Q: The target is the PID domain of human C-Jun-amino-terminal kinase-interacting protein 1.

Its sequence: SDWVDQFRVKFLGSVQVPYHKGNDVLCAAMQKIATTRRLTVHFNPPSSCVLEISVRGVKIGVKADDSQEAKGNKCSHFFQLKNISFCGYHPKNNKYFGFITKHPADHRFACHVFVSEDSTKALAESVGRAFQQFYKQFVE

The starting design, a 67-residue minibinder: MTILEAYERKLRRSGEMFLEILGEAFGRAGGMSREEFEREVETIQEAYAEALQEILDSHLAKLRAAQ

In silico complex, binder last:
Amino acid sequence: SDWVDQFRVKFLGSVQVPYHKGNDVLCAAMQKIATTRRLTVHFNPPSSCVLEISVRGVKIGVKADDSQEAKGNKCSHFFQLKNISFCGYHPKNNKYFGFITKHPADHRFACHVFVSEDSTKALAESVGRAFQQFYKQFVE
Amino acid sequence: MTILEAYERKLRRSGEMFLEILGEAFGRAGGMSREEFEREVETIQEAYAEALQEILDSHLAKLRAAQ
Repeated sequence: SDWVDQFRVKFLGSVQVPYHKGNDVLCAAMQKIATTRRLTVHFNPPSSCVLEISVRGVKIGVKADDSQEAKGNKCSHFFQLKNISFCGYHPKNNKYFGFITKHPADHRFACHVFVSEDSTKALAESVGRAFQQFYKQFVE
Repeated sequence: MTILEAYERKLRRSGEMFLEILGEAFGRAGGMSREEFEREVETIQEAYAEALQEILDSHLAKLRAAQ
């Protein structure tokens, strides 16, 4: 129960979304972000990152770009499971993965979109297991 | 590469990709409703406008840094 799963992905971007869940919301965000990345990749390539999944949440770890920026750009972003309202992979292209977060202070939602060279089904299943264990602690 | 040449290259590459993406959408048009197609085209156009703005902002920043 103290497991951590890691997945190598590329972070494509984040976009504010109008609803906290739904495959249609997720797919629309993925289409918008993927299209923007195709239009800008020649001068703004996506960052490689490692997603760490655990019962505490989802951590986005950004790889160091070079030795000069390693200390300044080793930041990571962490989302507690209570603030992740939906996740999944695209039904027509399972290399795309995303999750929707709720901002705790102002009820805005954002969708964070990633792509992998491999299927993201295992990534989605890992997040699902984390949710199951997270909510198990509220049983009885 | 000069500041102007870099700017022109970014514009050309984004424009070429925009036309490619739009052409792919036209190739799929027969398999979608008119409303679905119009929404897809609108999304592509919005993404292109954002890309052009990013290219312009980067160019202006480089011009300011050079002077």

Where does the binder sit?

A: Two of its helices lie against the target's helical stretch from Gln31 to Thr40 and the following loop, which carries His42, Phe43 and Asn44. All structures and outcomes here are computed predictions, untested by experiment.

Q: With the starting design as parent, what does Ala6→Glu + Lys10→Asn + Met17→Glu do in helix 1?

A: The predicted effect is negative. Glu17 adds a salt bridge to target Arg38, but position 10 trades its backbone hydrogen bond to target His42 and its contact with Phe43 for packing against Val41. Position 6 has no lasting contact either way. No single substitution can be blamed.

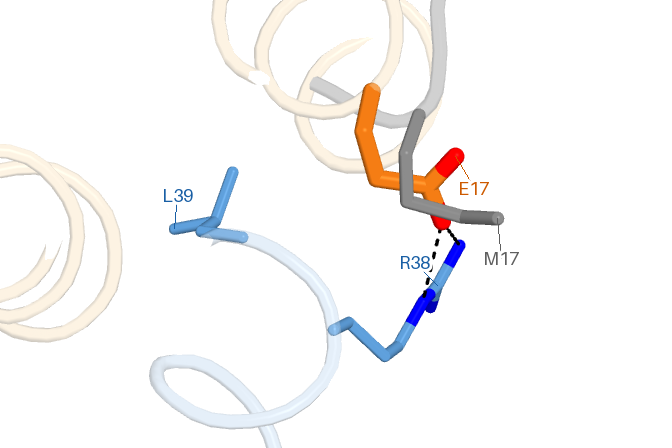
Met17→Glu beside target Arg38 and Leu39, with the old side chain gray, the new one orange and target residues blue. The close-ups each come from a single predicted structure, whose polar contacts are dashed; a bond that most other predictions lack is treated as absent in the text.

Q: What about Ser14→Ile + Ile21→Gly?

A: This mutant is far inferior by the score and cannot be placed reliably on the target. In the parent, Ser14 hydrogen-bonds to target His42 and the Leu39 backbone, while Ile21 rests against target Thr35, Arg38 and Leu39. Losing the hydroxyl, the hydrophobic side chain or both could be responsible.

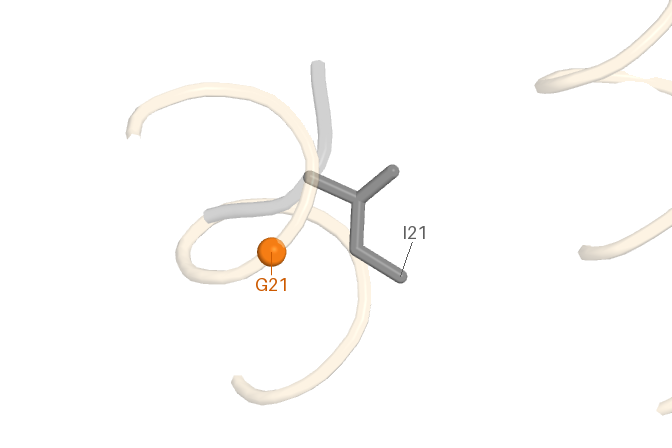
Ile21→Gly, with the parent superimposed on the mutant and no target residue near enough to draw.

Q: And Ile44→Arg + Ala47→Gln, in helix 2?

A: The predicted effect is strongly negative, and the binding mode becomes uncertain. The parent's Ile44 only grazes target Thr35, whereas Ala47 sits against Thr35 and Thr36. Longer, polar side chains may not fit where the helices meet.

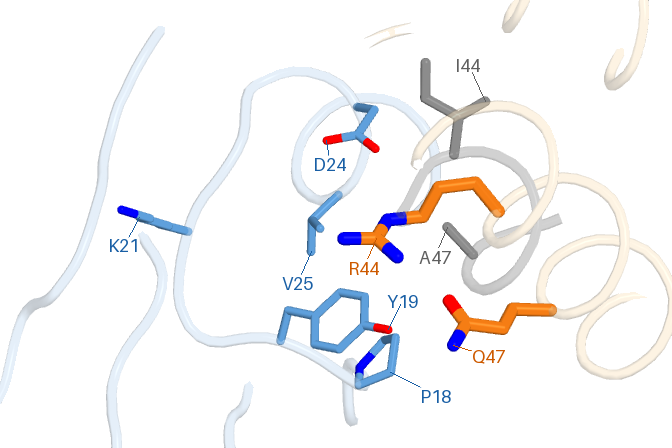
Ile44→Arg + Ala47→Gln, with the parent overlaid on the mutant, near target Pro18, Tyr19, Lys21, Asp24 and Val25.

Q: How does Ile55→Thr + Ser58→Ile fare?

A: By the score it is far inferior, with no dependable placement. The parent's Ile55 contacts target Phe43, while Ser58 has no regular partner. Threonine offers that ring less hydrophobic surface, though the pair does not isolate its effect.

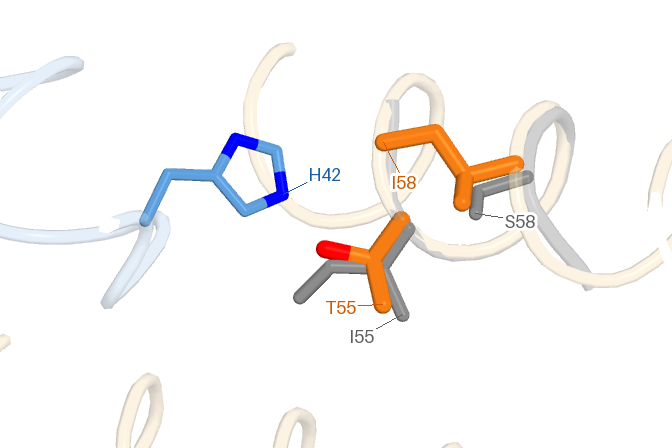
Ile55→Thr + Ser58→Ile near target His42, with the parent overlaid on the mutant.

Q: What happens with Lys10→Gln + Thr43→His?

A: The mutant is inferior by the score. Gln10 hydrogen-bonds to target His42 and the Thr40 backbone but gives up Phe43. In helix 2, His43 does not keep threonine's packing against target Gln31 and Lys32. The new polar contacts apparently fail to offset the losses.

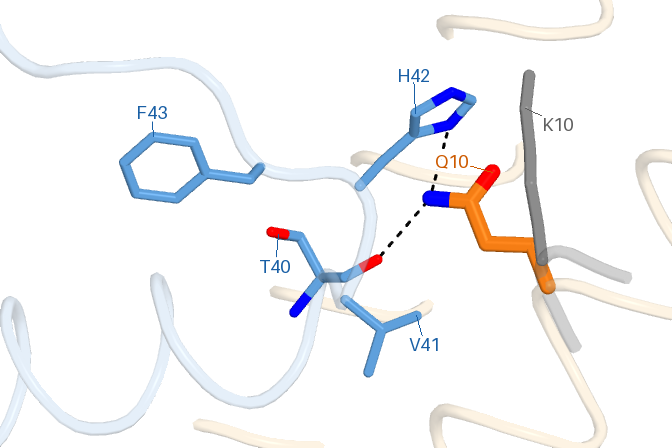
Lys10→Gln with target Thr40, Val41, His42 and Phe43.

Q: And Arg13→Ile alone?

A: Its predicted effect is negative. Isoleucine still touches target His42, but binder Lys10 and Ser14 lose their hydrogen bonds to that residue, and Met17 leaves target Arg38. The cost seems to arise through neighboring positions.

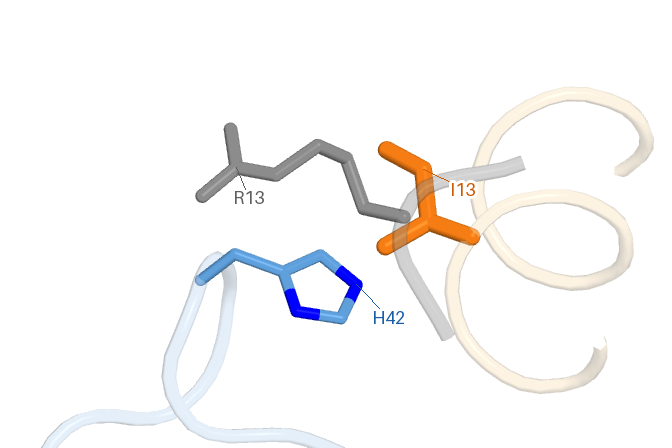
Arg13→Ile beside target His42.

Q: What comes of Ser14→Gln + Glu40→Ser + Ile44→Met?

A: A large negative effect is predicted, with no trustworthy arrangement of the complex. In the parent, Glu40 and Ile44 merely brush target Gln31 and Thr35, respectively. Glutamine may be too long to reproduce Ser14's bond to the target backbone, although the other substitutions could contribute.

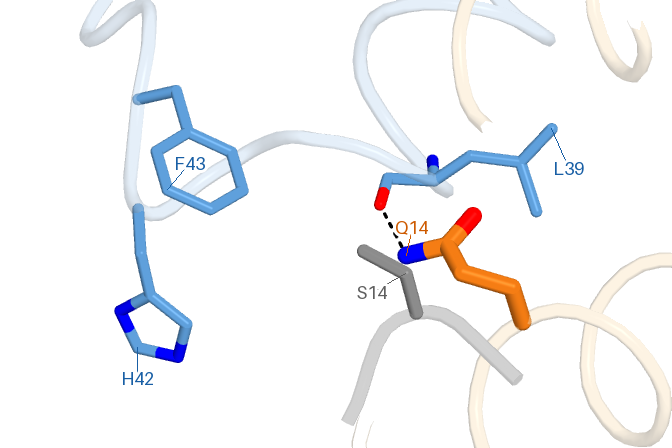
Ser14→Gln with target Leu39, His42 and Phe43.

Q: What about Met17→Ala + Glu54→Ile + Leu63→Arg?

A: This mutant is superior by the score and becomes the parent. Ala17 retains little contact with target Arg38 and Leu39, position 54 moves from target Phe43 and Asn44 to Thr40, and position 63 stays off the interface. Binder Glu50 and Ser58 gain target Thr36 and Phe43, respectively, while helix 1 loses contacts with His42. Helix 2 may be seated better, but the credit cannot be divided.

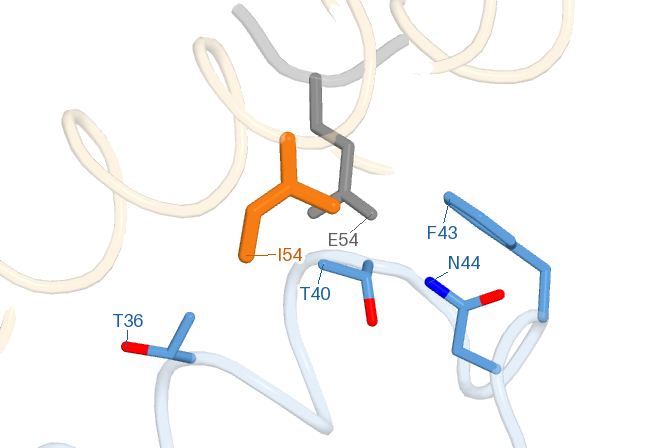
Glu54→Ile among target Thr36, Thr40, Phe43 and Asn44.

Q: On that parent, what does Ile21→Asn + Ala51→Ser + Ser58→Leu do?

A: It is far inferior by the score, and its position on the target is unreliable. The parent's Ile21 and Ala51 both touch target Leu39, so making them polar plausibly spoils a hydrophobic patch. Replacing Ser58, which meets target Phe43, may also matter.

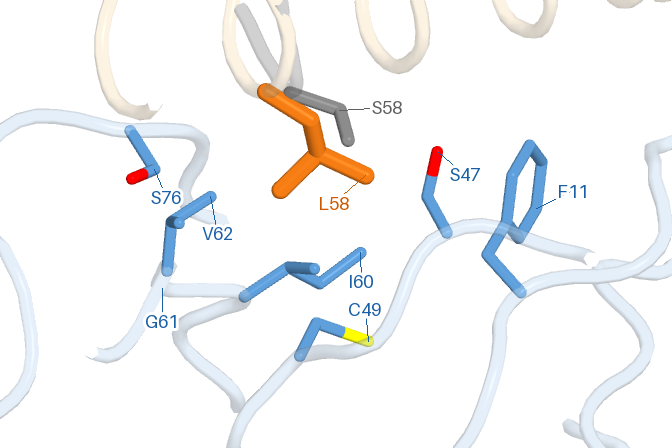
Ser58→Leu, with the parent overlaid on the mutant, near target residues including Phe11, Cys49, Ile60 and Val62.

Q: And Ser58→Ile by itself?

A: The predicted effect is neutral, so the parent stays. Isoleucine meets target Phe43 as serine does. Binder Arg13 and Thr43 gain target His42 and Gln31, respectively, while Ile54 loses target Thr40.

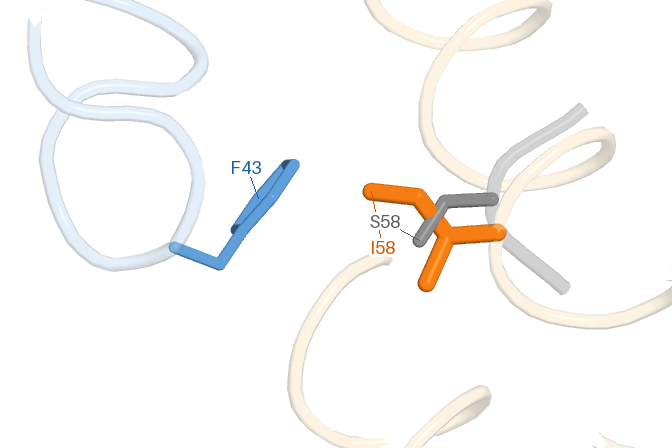
Ser58→Ile beside target Phe43.

Q: What about Ser58→Arg?

A: It is about level by the score and is not kept. Arg58 lies against target Phe43 and hydrogen-bonds to Asn44. The Phe43 ring gains binder Ile54 but loses Lys10 and Ile55, so the changes may cancel.

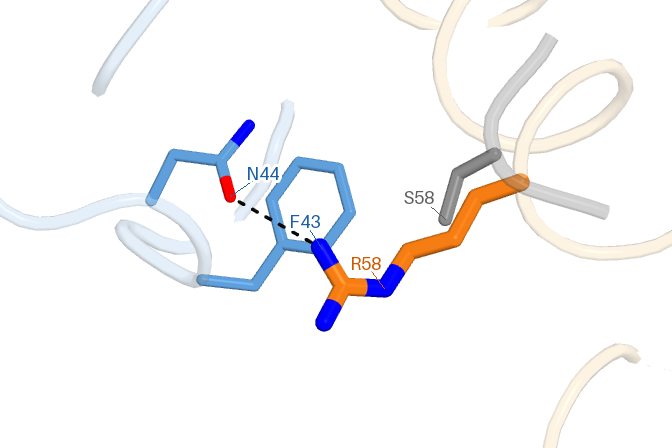
Ser58→Arg with target Phe43 and Asn44.

Q: How does Glu50→Met fare?

A: The predicted effect is slightly positive, and it is carried forward. In the parent, this helix 2 glutamate touches target Thr36; methionine also reaches Val15 and Lys32. A flexible, nonpolar side chain probably suits the valine and the hydrocarbon part of the lysine.

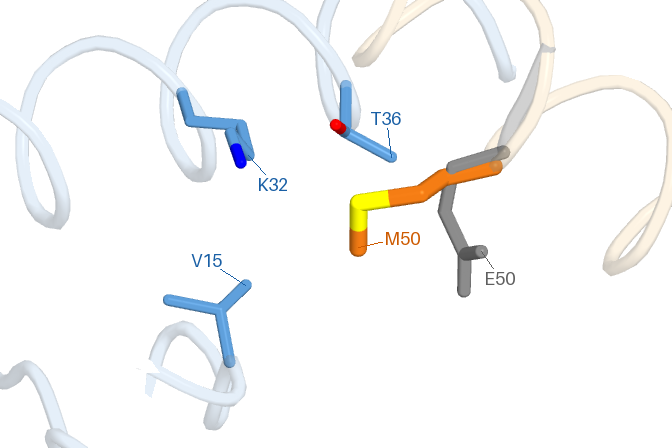
Glu50→Met with target Val15, Lys32 and Thr36.

Q: What does Ile54→Trp do?

A: It is probably inferior by the score, so Ile54 stays. Tryptophan exchanges target Thr40 for Gly13, Ile33, Thr36 and Arg37, while binder Ile21 and Thr43 lose target Thr35 and Lys32, respectively. The bulky ring may win local contacts by shifting the rest of the binder.

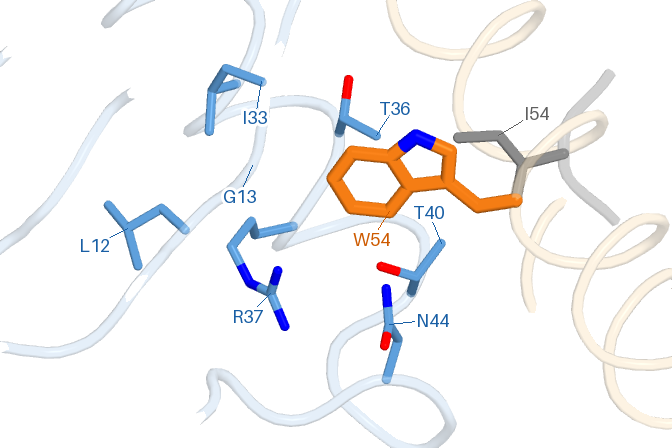
Ile54→Trp among target residues including Gly13, Ile33, Thr36, Arg37 and Thr40.

Q: And Lys10→Asn on its own?

A: Essentially no change is predicted, and the parent keeps lysine. Either residue contacts target Phe43, and gains elsewhere come with losses, such as binder Arg13 moving from target Val41 to His42. The positive charge at position 10 appears dispensable here.

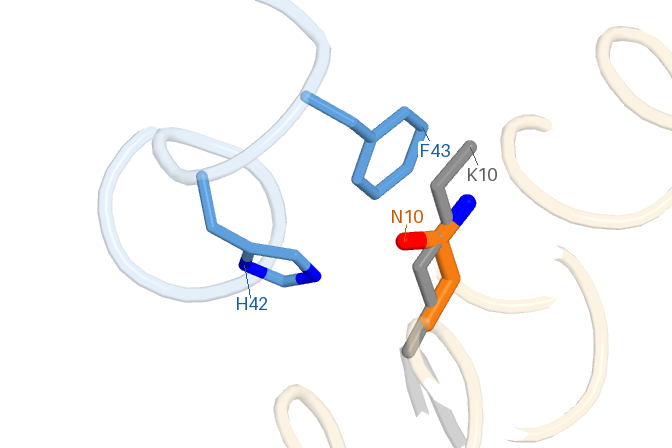
Lys10→Asn beside target His42 and Phe43.

Q: What happens with Ala17→Met + Ile54→Glu + Ile55→Thr + Ser58→Ile?

A: Superior by the score, this mutant is the new parent. Met17 and Glu54 restore the starting residues: the methionine only skims target Arg38 and Leu39, but the glutamate now forms a salt bridge with Arg37. Thr55 and Ile58 both contact target Phe43, and binder Lys10 and Arg13 regain His42.

The salt bridge may help, though it is not isolated. The same substitutions at 55 and 58 are strongly negative in the starting design, so their effect seems to depend on the surrounding sequence.

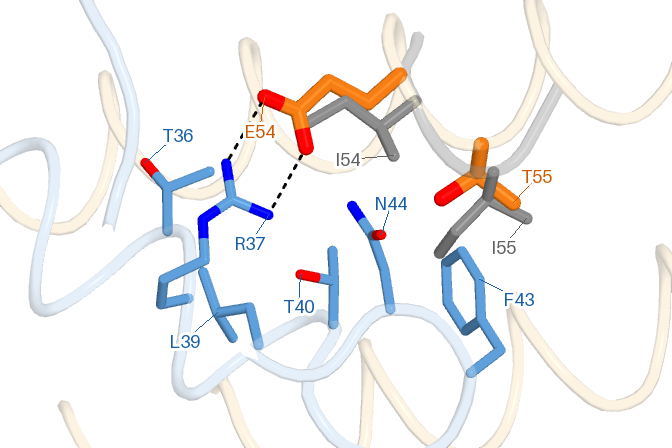
Ile54→Glu + Ile55→Thr with target Thr36, Arg37, Leu39, Thr40, Phe43 and Asn44.

Q: What about Ala49→Lys, in helix 2?

A: The predicted effect is strongly negative. Neither residue holds a contact with the target, yet in the other helix Lys10 and Arg13 let go of target His42, and Lys10 also loses Phe43. Binder Met50 gains target Val15 and Lys32. The contacts do not explain why position 49 matters so much.

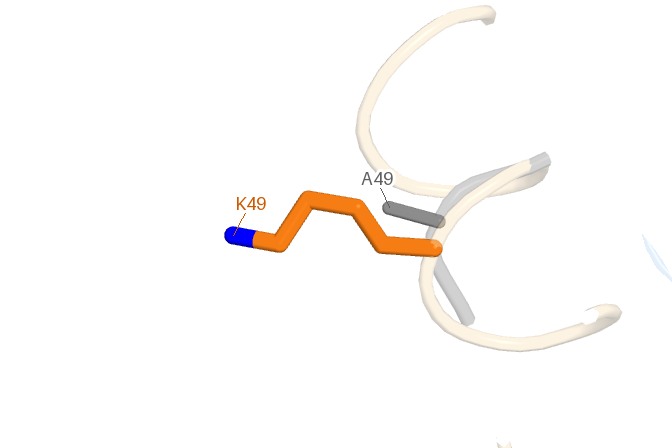
Ala49→Lys, with no target residue near enough to draw.

Q: And Arg13→Lys?

A: It roughly ties with the parent by the score and is not adopted. Lysine, also long and positively charged, preserves the contact with target His42. Binder Lys10 adds packing there, while Glu46 loses a salt bridge to target Lys32.

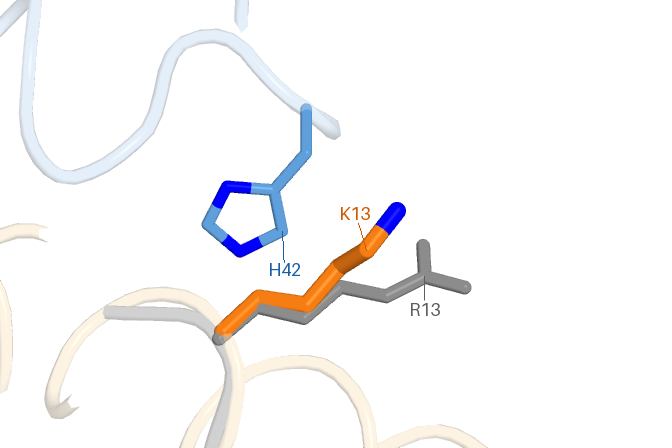
Arg13→Lys beside target His42.

Q: What does Lys10→Asn + Ser14→Thr do?

A: A slight positive effect is predicted, and both are kept. Thr14 preserves the hydrogen bond to the target's Leu39 backbone while adding a methyl group. Asn10 holds target Phe43 but drops the bond to His42. Binder Glu54 and Ile58 both gain target Asn44, and Tyr48 loses Leu39. Since Lys10→Asn is neutral in an earlier parent, threonine may be responsible, but it is never tested alone.

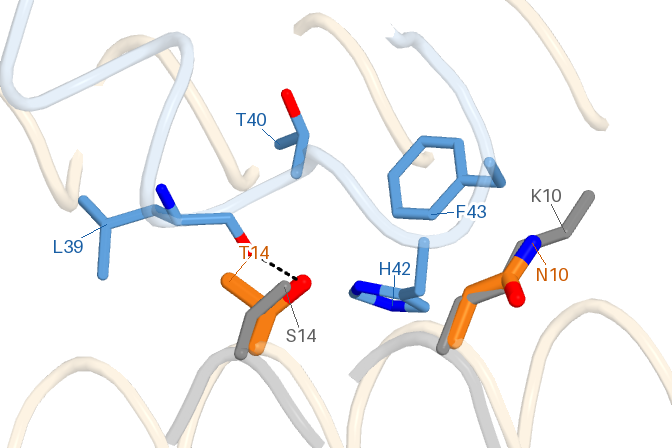
Lys10→Asn + Ser14→Thr with target Leu39, Thr40, His42 and Phe43.

Q: Which design ranks highest overall?

A: That mutant does. It is far superior to the start by the score, and its interface is predicted with confidence. Its net substitutions are Lys10→Asn + Ser14→Thr + Glu50→Met + Ile55→Thr + Ser58→Ile + Leu63→Arg.

Its sequence: MTILEAYERNLRRTGEMFLEILGEAFGRAGGMSREEFEREVETIQEAYAMALQETLDIHLAKRRAAQ

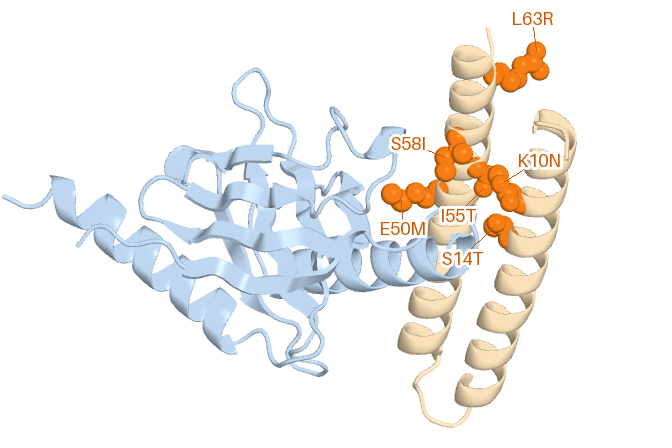
The whole final complex, with the target pale blue, the binder pale orange and side chains that differ from the start as orange spheres.

Q: What does this target want from a binder?

A: The predictions favor nonpolar packing along the target helix: binder Met17 and Ile21 against Arg38 and Leu39, small alanines at 47 and 51 against Thr35, Thr36 and Leu39, and methionine at 50 against Ile33 and Thr36. They also favor a small hydroxyl side chain at 14, serine or threonine, bonded to the target's Leu39 backbone.

Around that core, binder Glu24 and Glu54 pair with target Arg38 and Arg37, respectively, and binder Thr43 meets target Gln31 and Lys32. At the target loop, His42 suits arginine or lysine at 13, while Phe43 is covered by positions 10, 55 and 58, which accept some variety depending on context.

The predictions disfavor isoleucine at 13, lysine at 49 and probably tryptophan at 54. They also argue against isoleucine or glutamine at 14, glycine or asparagine at 21, and polar replacements at 47 and 51, though that evidence comes only from combined substitutions.